# Mutating a minibinder against 3alpha(or 20beta)-hydroxysteroid dehydrogenase

The target was 3alpha(or 20beta)-hydroxysteroid dehydrogenase from Bacillales.

Target sequence: MSKAAAIENGPKGIRINMIHPGGIETDMATEGKEVPAFYDSIPLGRIGQPEEVAKAVAFLASEESSYCTGAEITVDGGMTLGTADQ

Starting binder: MEIEVDVDSEKNEIKIKIRADGFNVDMRLKGKNLDNVKVEATAEPIGKDKDKPRYEISLKIIT

Folding the sequences together gives this model.
């Protein structure tokens, strides 16, 4: 889906929004895997949790975001912006 | 990554399930004015392959 779809669907009262998750932990702990040290260096300094993505989803699905369409919310702890301890 | 978003109008809740690599997240959040609200959610990989694929979650909120 895209911003063009948000434009086309707006008159129908349909909102279309996107989330870009990044750096989200999956459950691999039972195999002894560790969170890569890279995540210490991103702006929020930690790996994100799936629940943090789910909360962004809930916001965009709810009436609290009723004036949002064509929006993109990045949920990646700042990972795509660069490192904080350069 | 897979995502499901369902409106539970009986409980006035939005249910969110995220499934990845052997775990599920199942959250229920209170909604408002959920009459006739439908949410379609998809997650698609973006960019090329690496060991760290990125995803775009698209939400279509239909009232």
């Amino acid at each position: 889906m895209s911003k063009a779809a948000a434009i086309e669907n707006g008159p129908k009262g349909i909102r279309i929004n996107m989330i870009h998750p990044g750096g989200i932990e999956t459950d691999m702990a039972t195999e002894g895997k560790e969170v890569p040290a890279f995540y210490d260096s991103i702006p929020l300094g930690r790996i994100g949790q799936p629940e943090e993505v789910a909360k962004a989803v809930a916001f965009l699905a709810s009436e609290e975001s009723s004036y949002c369409t064509g929006a993109e919310i990045t949920v990646d702890g700042g990972m795509t912006l660069g490192t904080a301890d350069q | 990554m897979e995502i499901e978003v369902d409106v539970d109008s009986e409980k006035n809740e939005i249910k969110i399930k995220i499934r990845a690599d052997g775990f599920n997240v199942d959250m229920r959040l209170k909604g408002k004015n959920l009459d006739n609200v439908k949410v379609e959610a998809t997650a698609e990989p973006i960019g090329k392959d690496k060991d760290k694929p990125r995803y775009e979650i698209s939400l279509k909120i239909i009232t």

All structures and binding changes here were predicted by a model, not measured.

## Design 1: K60→I

With K60→I in place, the binder was predicted to underperform the starting design, which remained the current lead. On binder strand 5, the lysine had rested against target I14 and I16. The isoleucine met target M18 instead, in a different pose, so the loss may not be purely local.

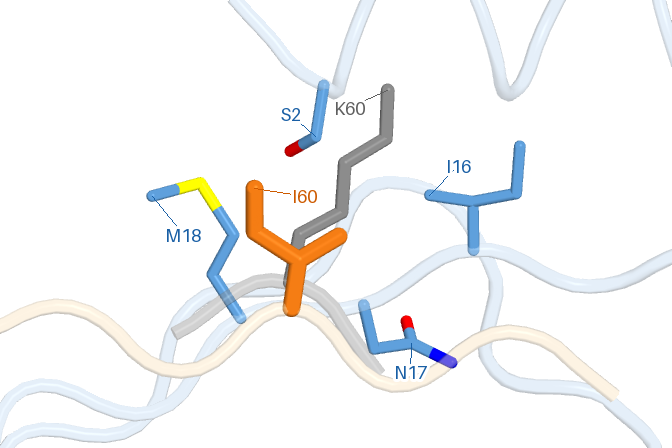
K60→I near target I16 and M18, with the old binder overlaid on the new pose (old side chain gray, new orange, target residues blue). Throughout, dashed lines are the polar contacts of just the one model drawn; only those that persist from model to model count as bonds in the text.

## Design 2: V25→R + M27→D + K52→I

This variant was predicted to bind less tightly than the current lead. Binder strand 3 gave up packing against target P50, E51 and K55, suggesting that the new charges suited it poorly. In a binder loop, I52 reached target F38 and M79, apparently without compensating.

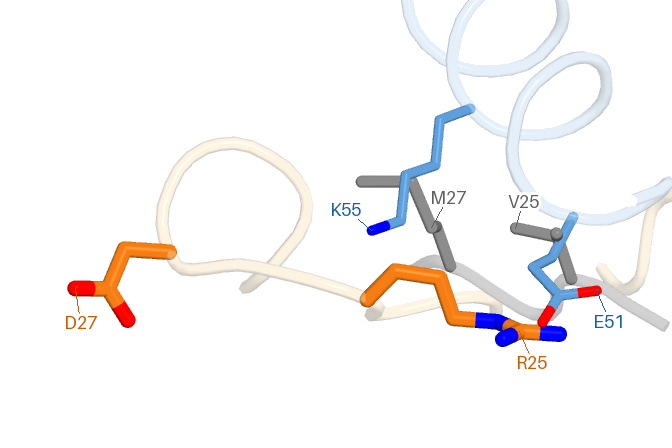
V25→R + M27→D near target E51 and K55, with the old binder overlaid on the new pose.

## Design 3: F23→K

The predicted consequence of F23→K for complex formation was a loss. The strand 3 ring had lain against target T26 and P50, whereas lysine found no lasting partner. A flexible, charged chain probably could not replace that broad nonpolar surface.

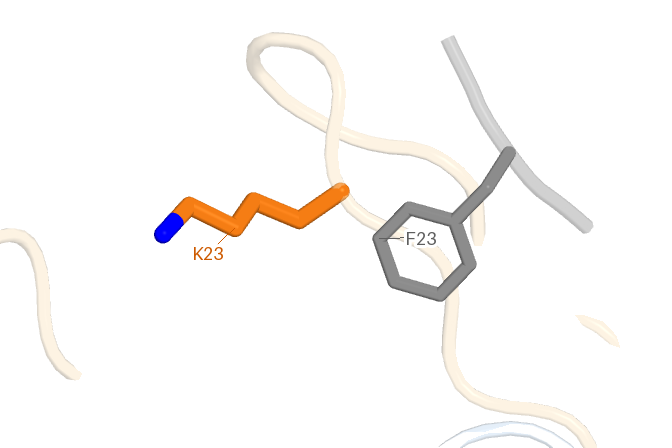
F23→K, with the old binder overlaid on the new pose.

## Design 4: G31→Q + K60→I + T63→P

With these mutations, the binder outperformed the current lead in the prediction and replaced it. Q31 gave strand 3 a contact with target S62 that glycine had lacked. Binder I60 touched target I16, and the terminal P63 traded a hydrogen bond to target G13 for packing against G13 and I14. Since K60→I alone had hurt, one or both companions probably supplied the benefit.

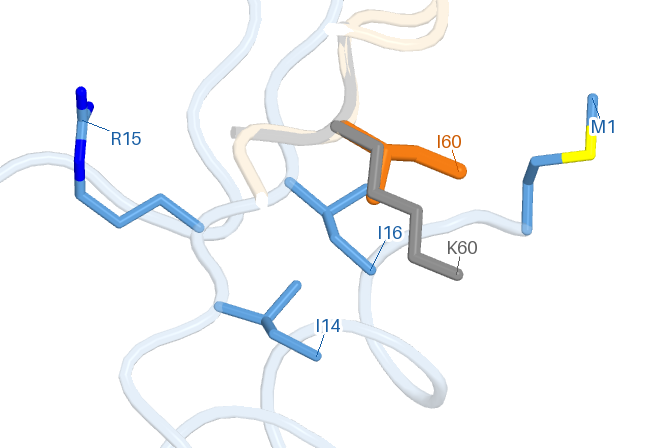
K60→I beside target I14, R15 and I16.

## Design 5: I18→L + V39→I + Y55→A

The modelled complex was less tight than the current lead's. On binder strand 2, L18 lost isoleucine's contact with target A54, while I39 still only grazed target A61. Binder A55 gained packing and a backbone hydrogen bond with target P21, so the contacts gave no clear explanation.

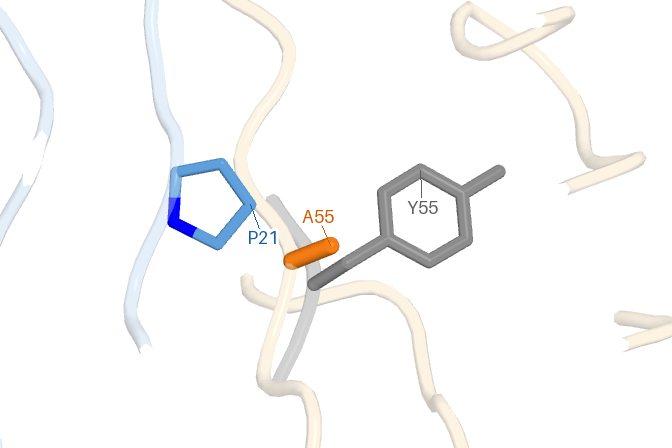
Y55→A beside target P21.

## Design 6: F23→I + I57→Y + L59→K

The computed effect on binding was a large loss, and the binder could not be placed reliably. Its I57 and L59 had paired backbones with target I19 and N17, joining strand 5 to a target strand. L59 had also covered target V57 and L60, a nonpolar patch where lysine would probably be costly.

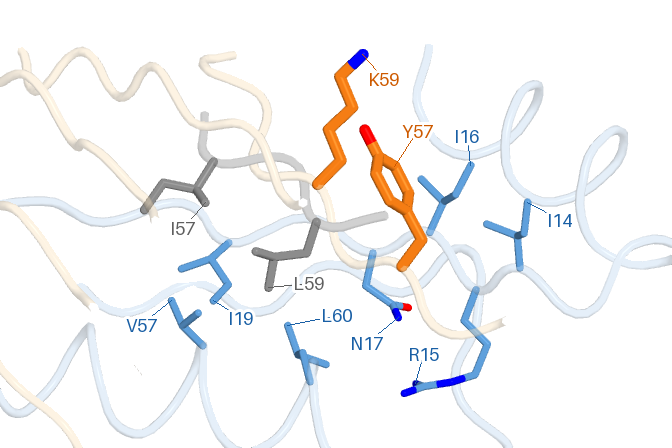
L59→K + I57→Y with target N17, I19, V57 and L60.

## Design 7: I16→A + E56→R + L59→K

Carrying these mutations, the binder was predicted to fall far below the current lead, with no dependable pose. Binder I16 had contacted target A54, V57 and A58, and binder E56 had hydrogen-bonded to target H20. The recurrence of L59→K made it a suspect, though it was not isolated.

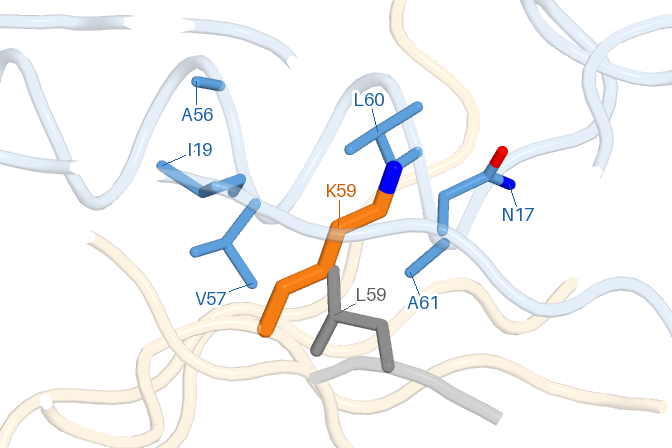
L59→K near target I19, V57 and L60, with the variant overlaid on the earlier pose.

## Design 8: M27→V

The M27→V variant was predicted to bind more tightly and became the current lead. Methionine had leaned on the target's charged E51, whereas valine sat against A54, V57 and A58 on the target helix. The pose shifted: binder F23 and V25 gained target V53, while binder I3 and I16 lost target V57. The shorter, branched side chain probably let strand 3 settle onto this nonpolar face.

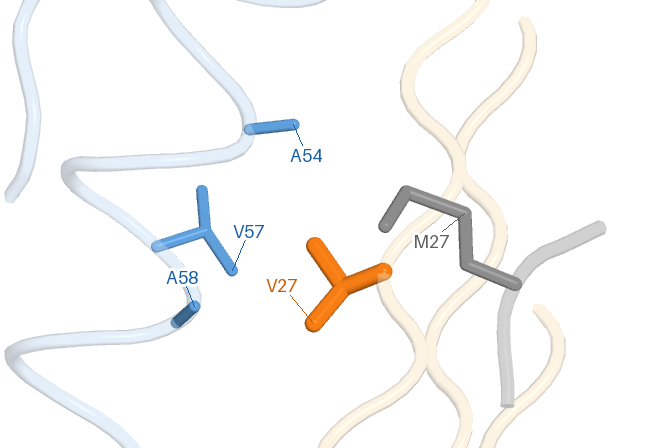
M27→V with target A54, V57 and A58, with the old binder overlaid on the new pose.

## Design 9: F23→K + S58→E + L59→I

The predicted result for complex formation was a large loss. Binder position 23 left target P21, I24 and V53 for D27, and binder G22 lost its backbone hydrogen bond to that aspartate as the pose moved. Binder I59 kept its strand pairing but no longer reached target I19. Binder E58 added packing against target I16 and M18, so the damage probably lay with the other mutations.

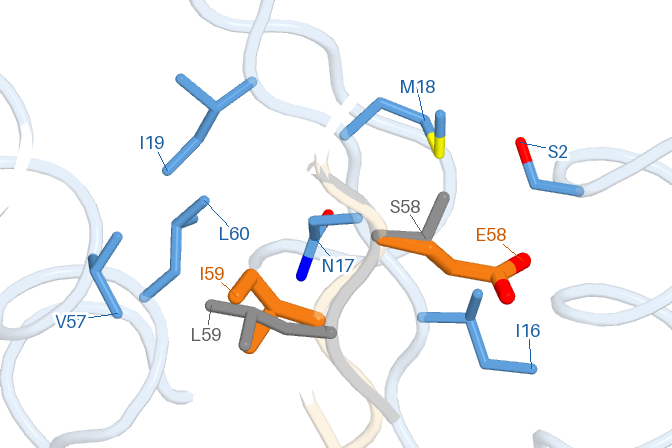
L59→I + S58→E with target I16, M18, I19, V57 and L60.

## Design 10: Q31→N + R54→Q + L59→G

With this set in place, the binder was predicted to underperform the current lead badly, and no trustworthy pose emerged. Binder Q31 had hydrogen-bonded to target E63, and R54 had lain against target M79 and T80. Glycine removed the side chain covering target I19, V57 and L60, and may also have loosened strand 5.

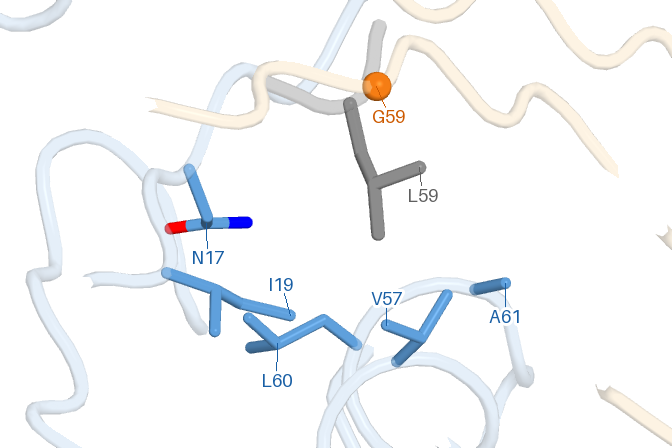
L59→G with target I19, V57 and L60.

## Design 11: F23→K

On this background, the F23→K complex was computed to be far less tight than the current lead's. Lysine abandoned the ring's contacts with target P21, I24 and V53 and only brushed target M28. The pose shifted, breaking the bond from binder G22 to target D27 and pulling binder V25 off target V53 and A54. The ring thus appeared to anchor its neighbours too.

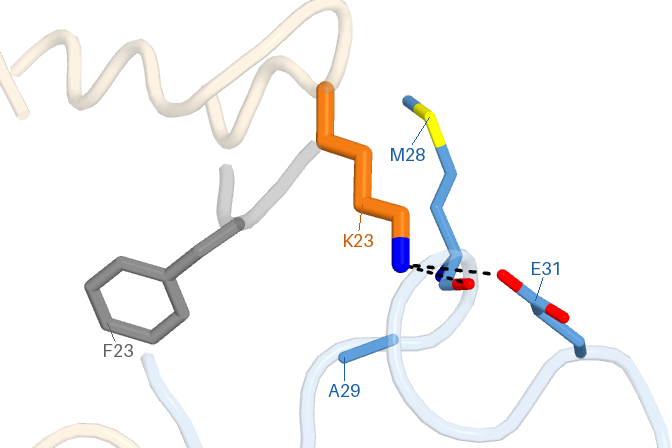
F23→K near target M28, A29 and E31, with the old binder overlaid on the new pose.

## Design 12: F23→T + R54→A + E56→S

These mutations brought a large loss in predicted binding. Binder T23 and A54 held no stable contacts, and S56 lacked glutamate's hydrogen bond to target H20. Binder G22 and V25 lost the same contacts as in design 11, suggesting that removing the ring again contributed.

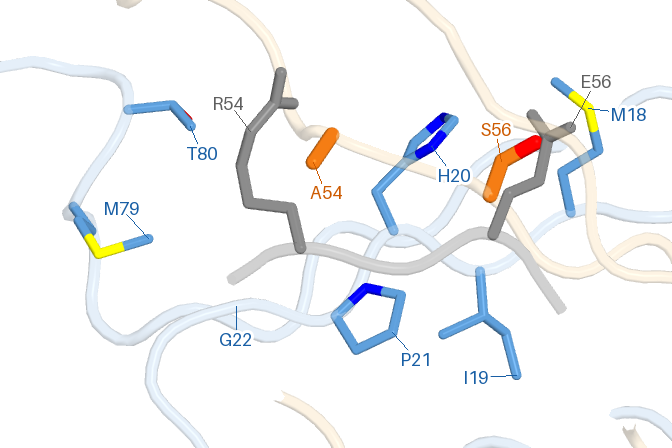
E56→S + R54→A with target M18, H20, M79 and T80.

## Design 13: A20→L + K52→R + S58→E

With these three in place, the binder was predicted to outperform the current lead, and all were carried forward. Binder E58 reached further than serine, hydrogen-bonding to target S2 and lying across target I16 and M18. Binder R52 kept target F38 but lost M79. Binder L20 made no steady contact, although its neighbour R19 gained a salt bridge to target D27. Either new polar link could have helped.

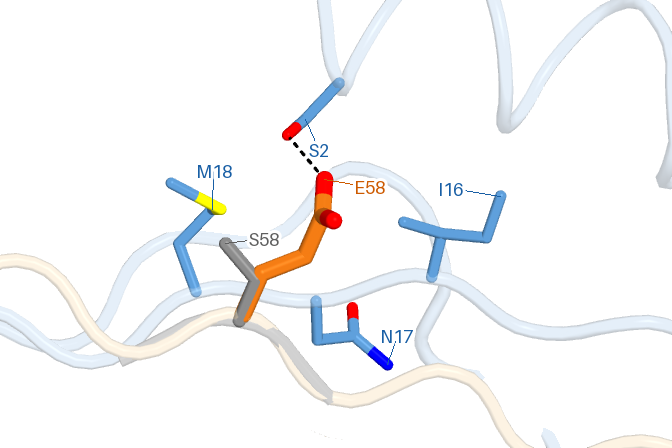
S58→E with target S2, I16 and M18.

## Design 14: R54→M + Y55→R + E56→R

This variant was expected to bind less tightly than the current lead. Binder M54 spread over more of the target, including H20, P21 and D76, and R55 kept the backbone bond to target P21. Binder R56 still touched target M18 and H20 but lost the hydrogen bond to the histidine, which may have outweighed the added packing.

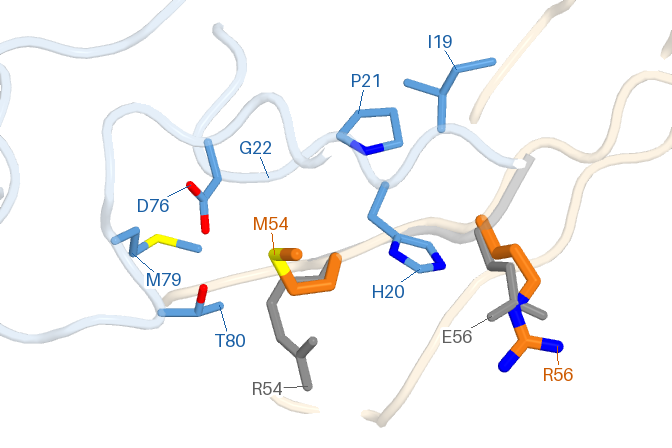
R54→M + E56→R with target H20, P21, D76, M79 and T80.

## Design 15: K32→F

The modelled consequence of K32→F was a large loss in binding. This binder loop lysine had only skimmed target E63, and phenylalanine found no steady partner. The salt bridge from binder R19 to target D27 also disappeared, but the local contacts did not explain so large an effect.

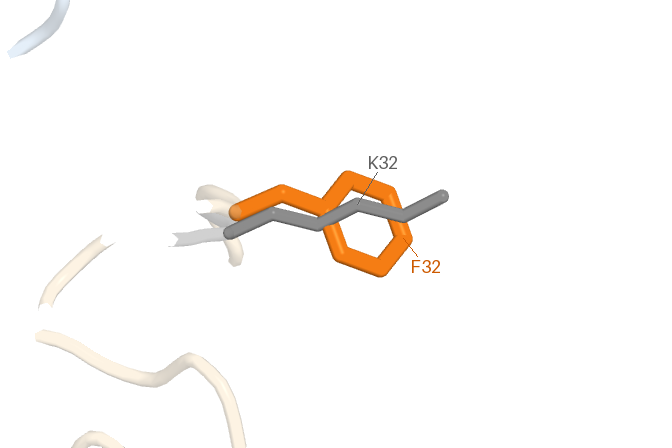
A close-up of K32→F.

## Design 16: I14→Q + F23→I + I57→V

With these mutations, the binder fell far short of the current lead in the prediction. Binder I23 kept the ring's partners, target I24 and P50, while Q14 lost a marginal contact with target A61. The smaller binder V57 retained its backbone bond to target I19 but stopped packing against it. That gap may have mattered, as may the loss of binder R19's salt bridge.

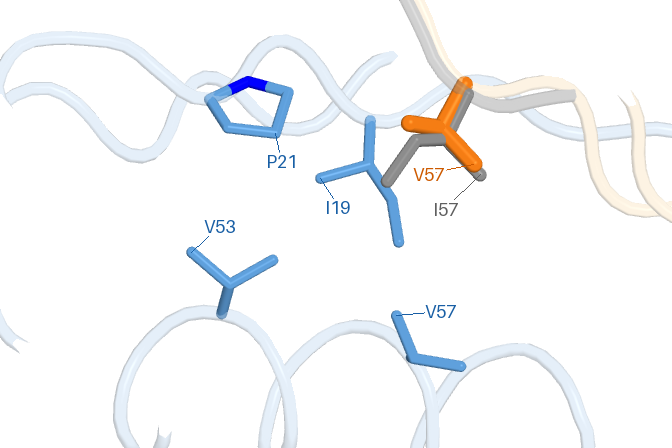
I57→V with target I19, P21, V53 and V57.

## Design 17: L29→E + R54→F + L59→A

The complex was predicted to be much weaker than the current lead's, with no reliable pose. Binder L29 had contacted target A58 and S62, and R54 had met target M79 and T80. Alanine was probably too short to span target I19, V57 and L60 as leucine had, though any of the three mutations could have contributed.

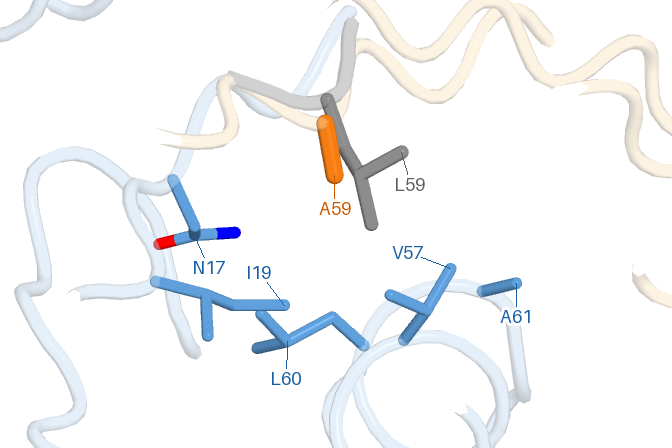
L59→A with target I19, V57 and L60.

## Design 18: D21→N

D21→N made essentially no difference to predicted binding and was not kept. Both side chains only grazed target T26 from a binder loop, so the charge there seemed unimportant.

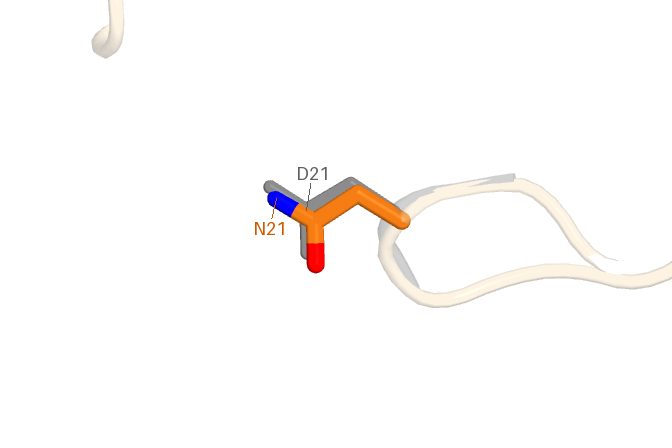
A close-up of D21→N.

## The resulting binder

Design 13 was the best overall, with far better predicted binding than the start. It carried A20→L + M27→V + G31→Q + K52→R + S58→E + K60→I + T63→P.

Final binder: MEIEVDVDSEKNEIKIKIRLDGFNVDVRLKQKNLDNVKVEATAEPIGKDKDRPRYEIELIIIP

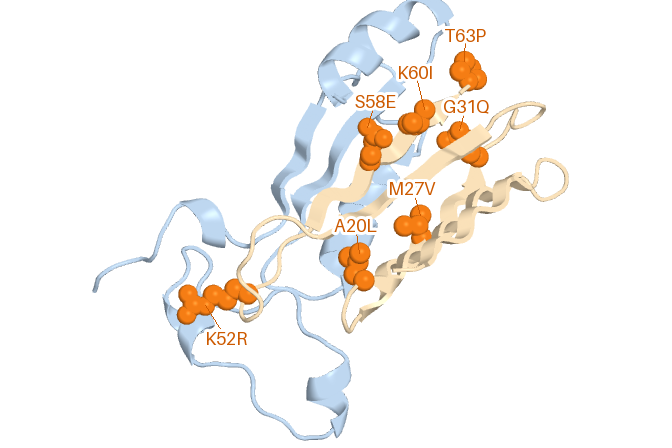
The final complex, with the target pale blue, the binder pale orange and side chains that differ from the start as orange spheres.

## What this target wants from a binder

The predictions favored a binder strand whose positions 55, 57, 59 and 61 paired backbones with target P21, I19, N17 and R15. Along it, they favored bulky aliphatic side chains at 57 and 59, and glutamates at 56 and 58 to hydrogen-bond with target H20 and S2. Every design that replaced binder L59 fared far worse, although each carried other mutations.

Against the target helix, they favored a nonpolar strand 3, with phenylalanine at 23 and compact valines at 25 and 27. Single mutations supported F23 and V27 directly. Around this core, the best design used binder R19 to pair with target D27, Q31 to bond with the backbone of target E63, and R54 to lie against target M79 and T80.

The predictions argued against lysine at binder position 23, phenylalanine in place of K32, and K60→I on its own. Less directly, they discouraged charges at binder positions 25, 27, 29 and 59, and smaller side chains at 57 and 59.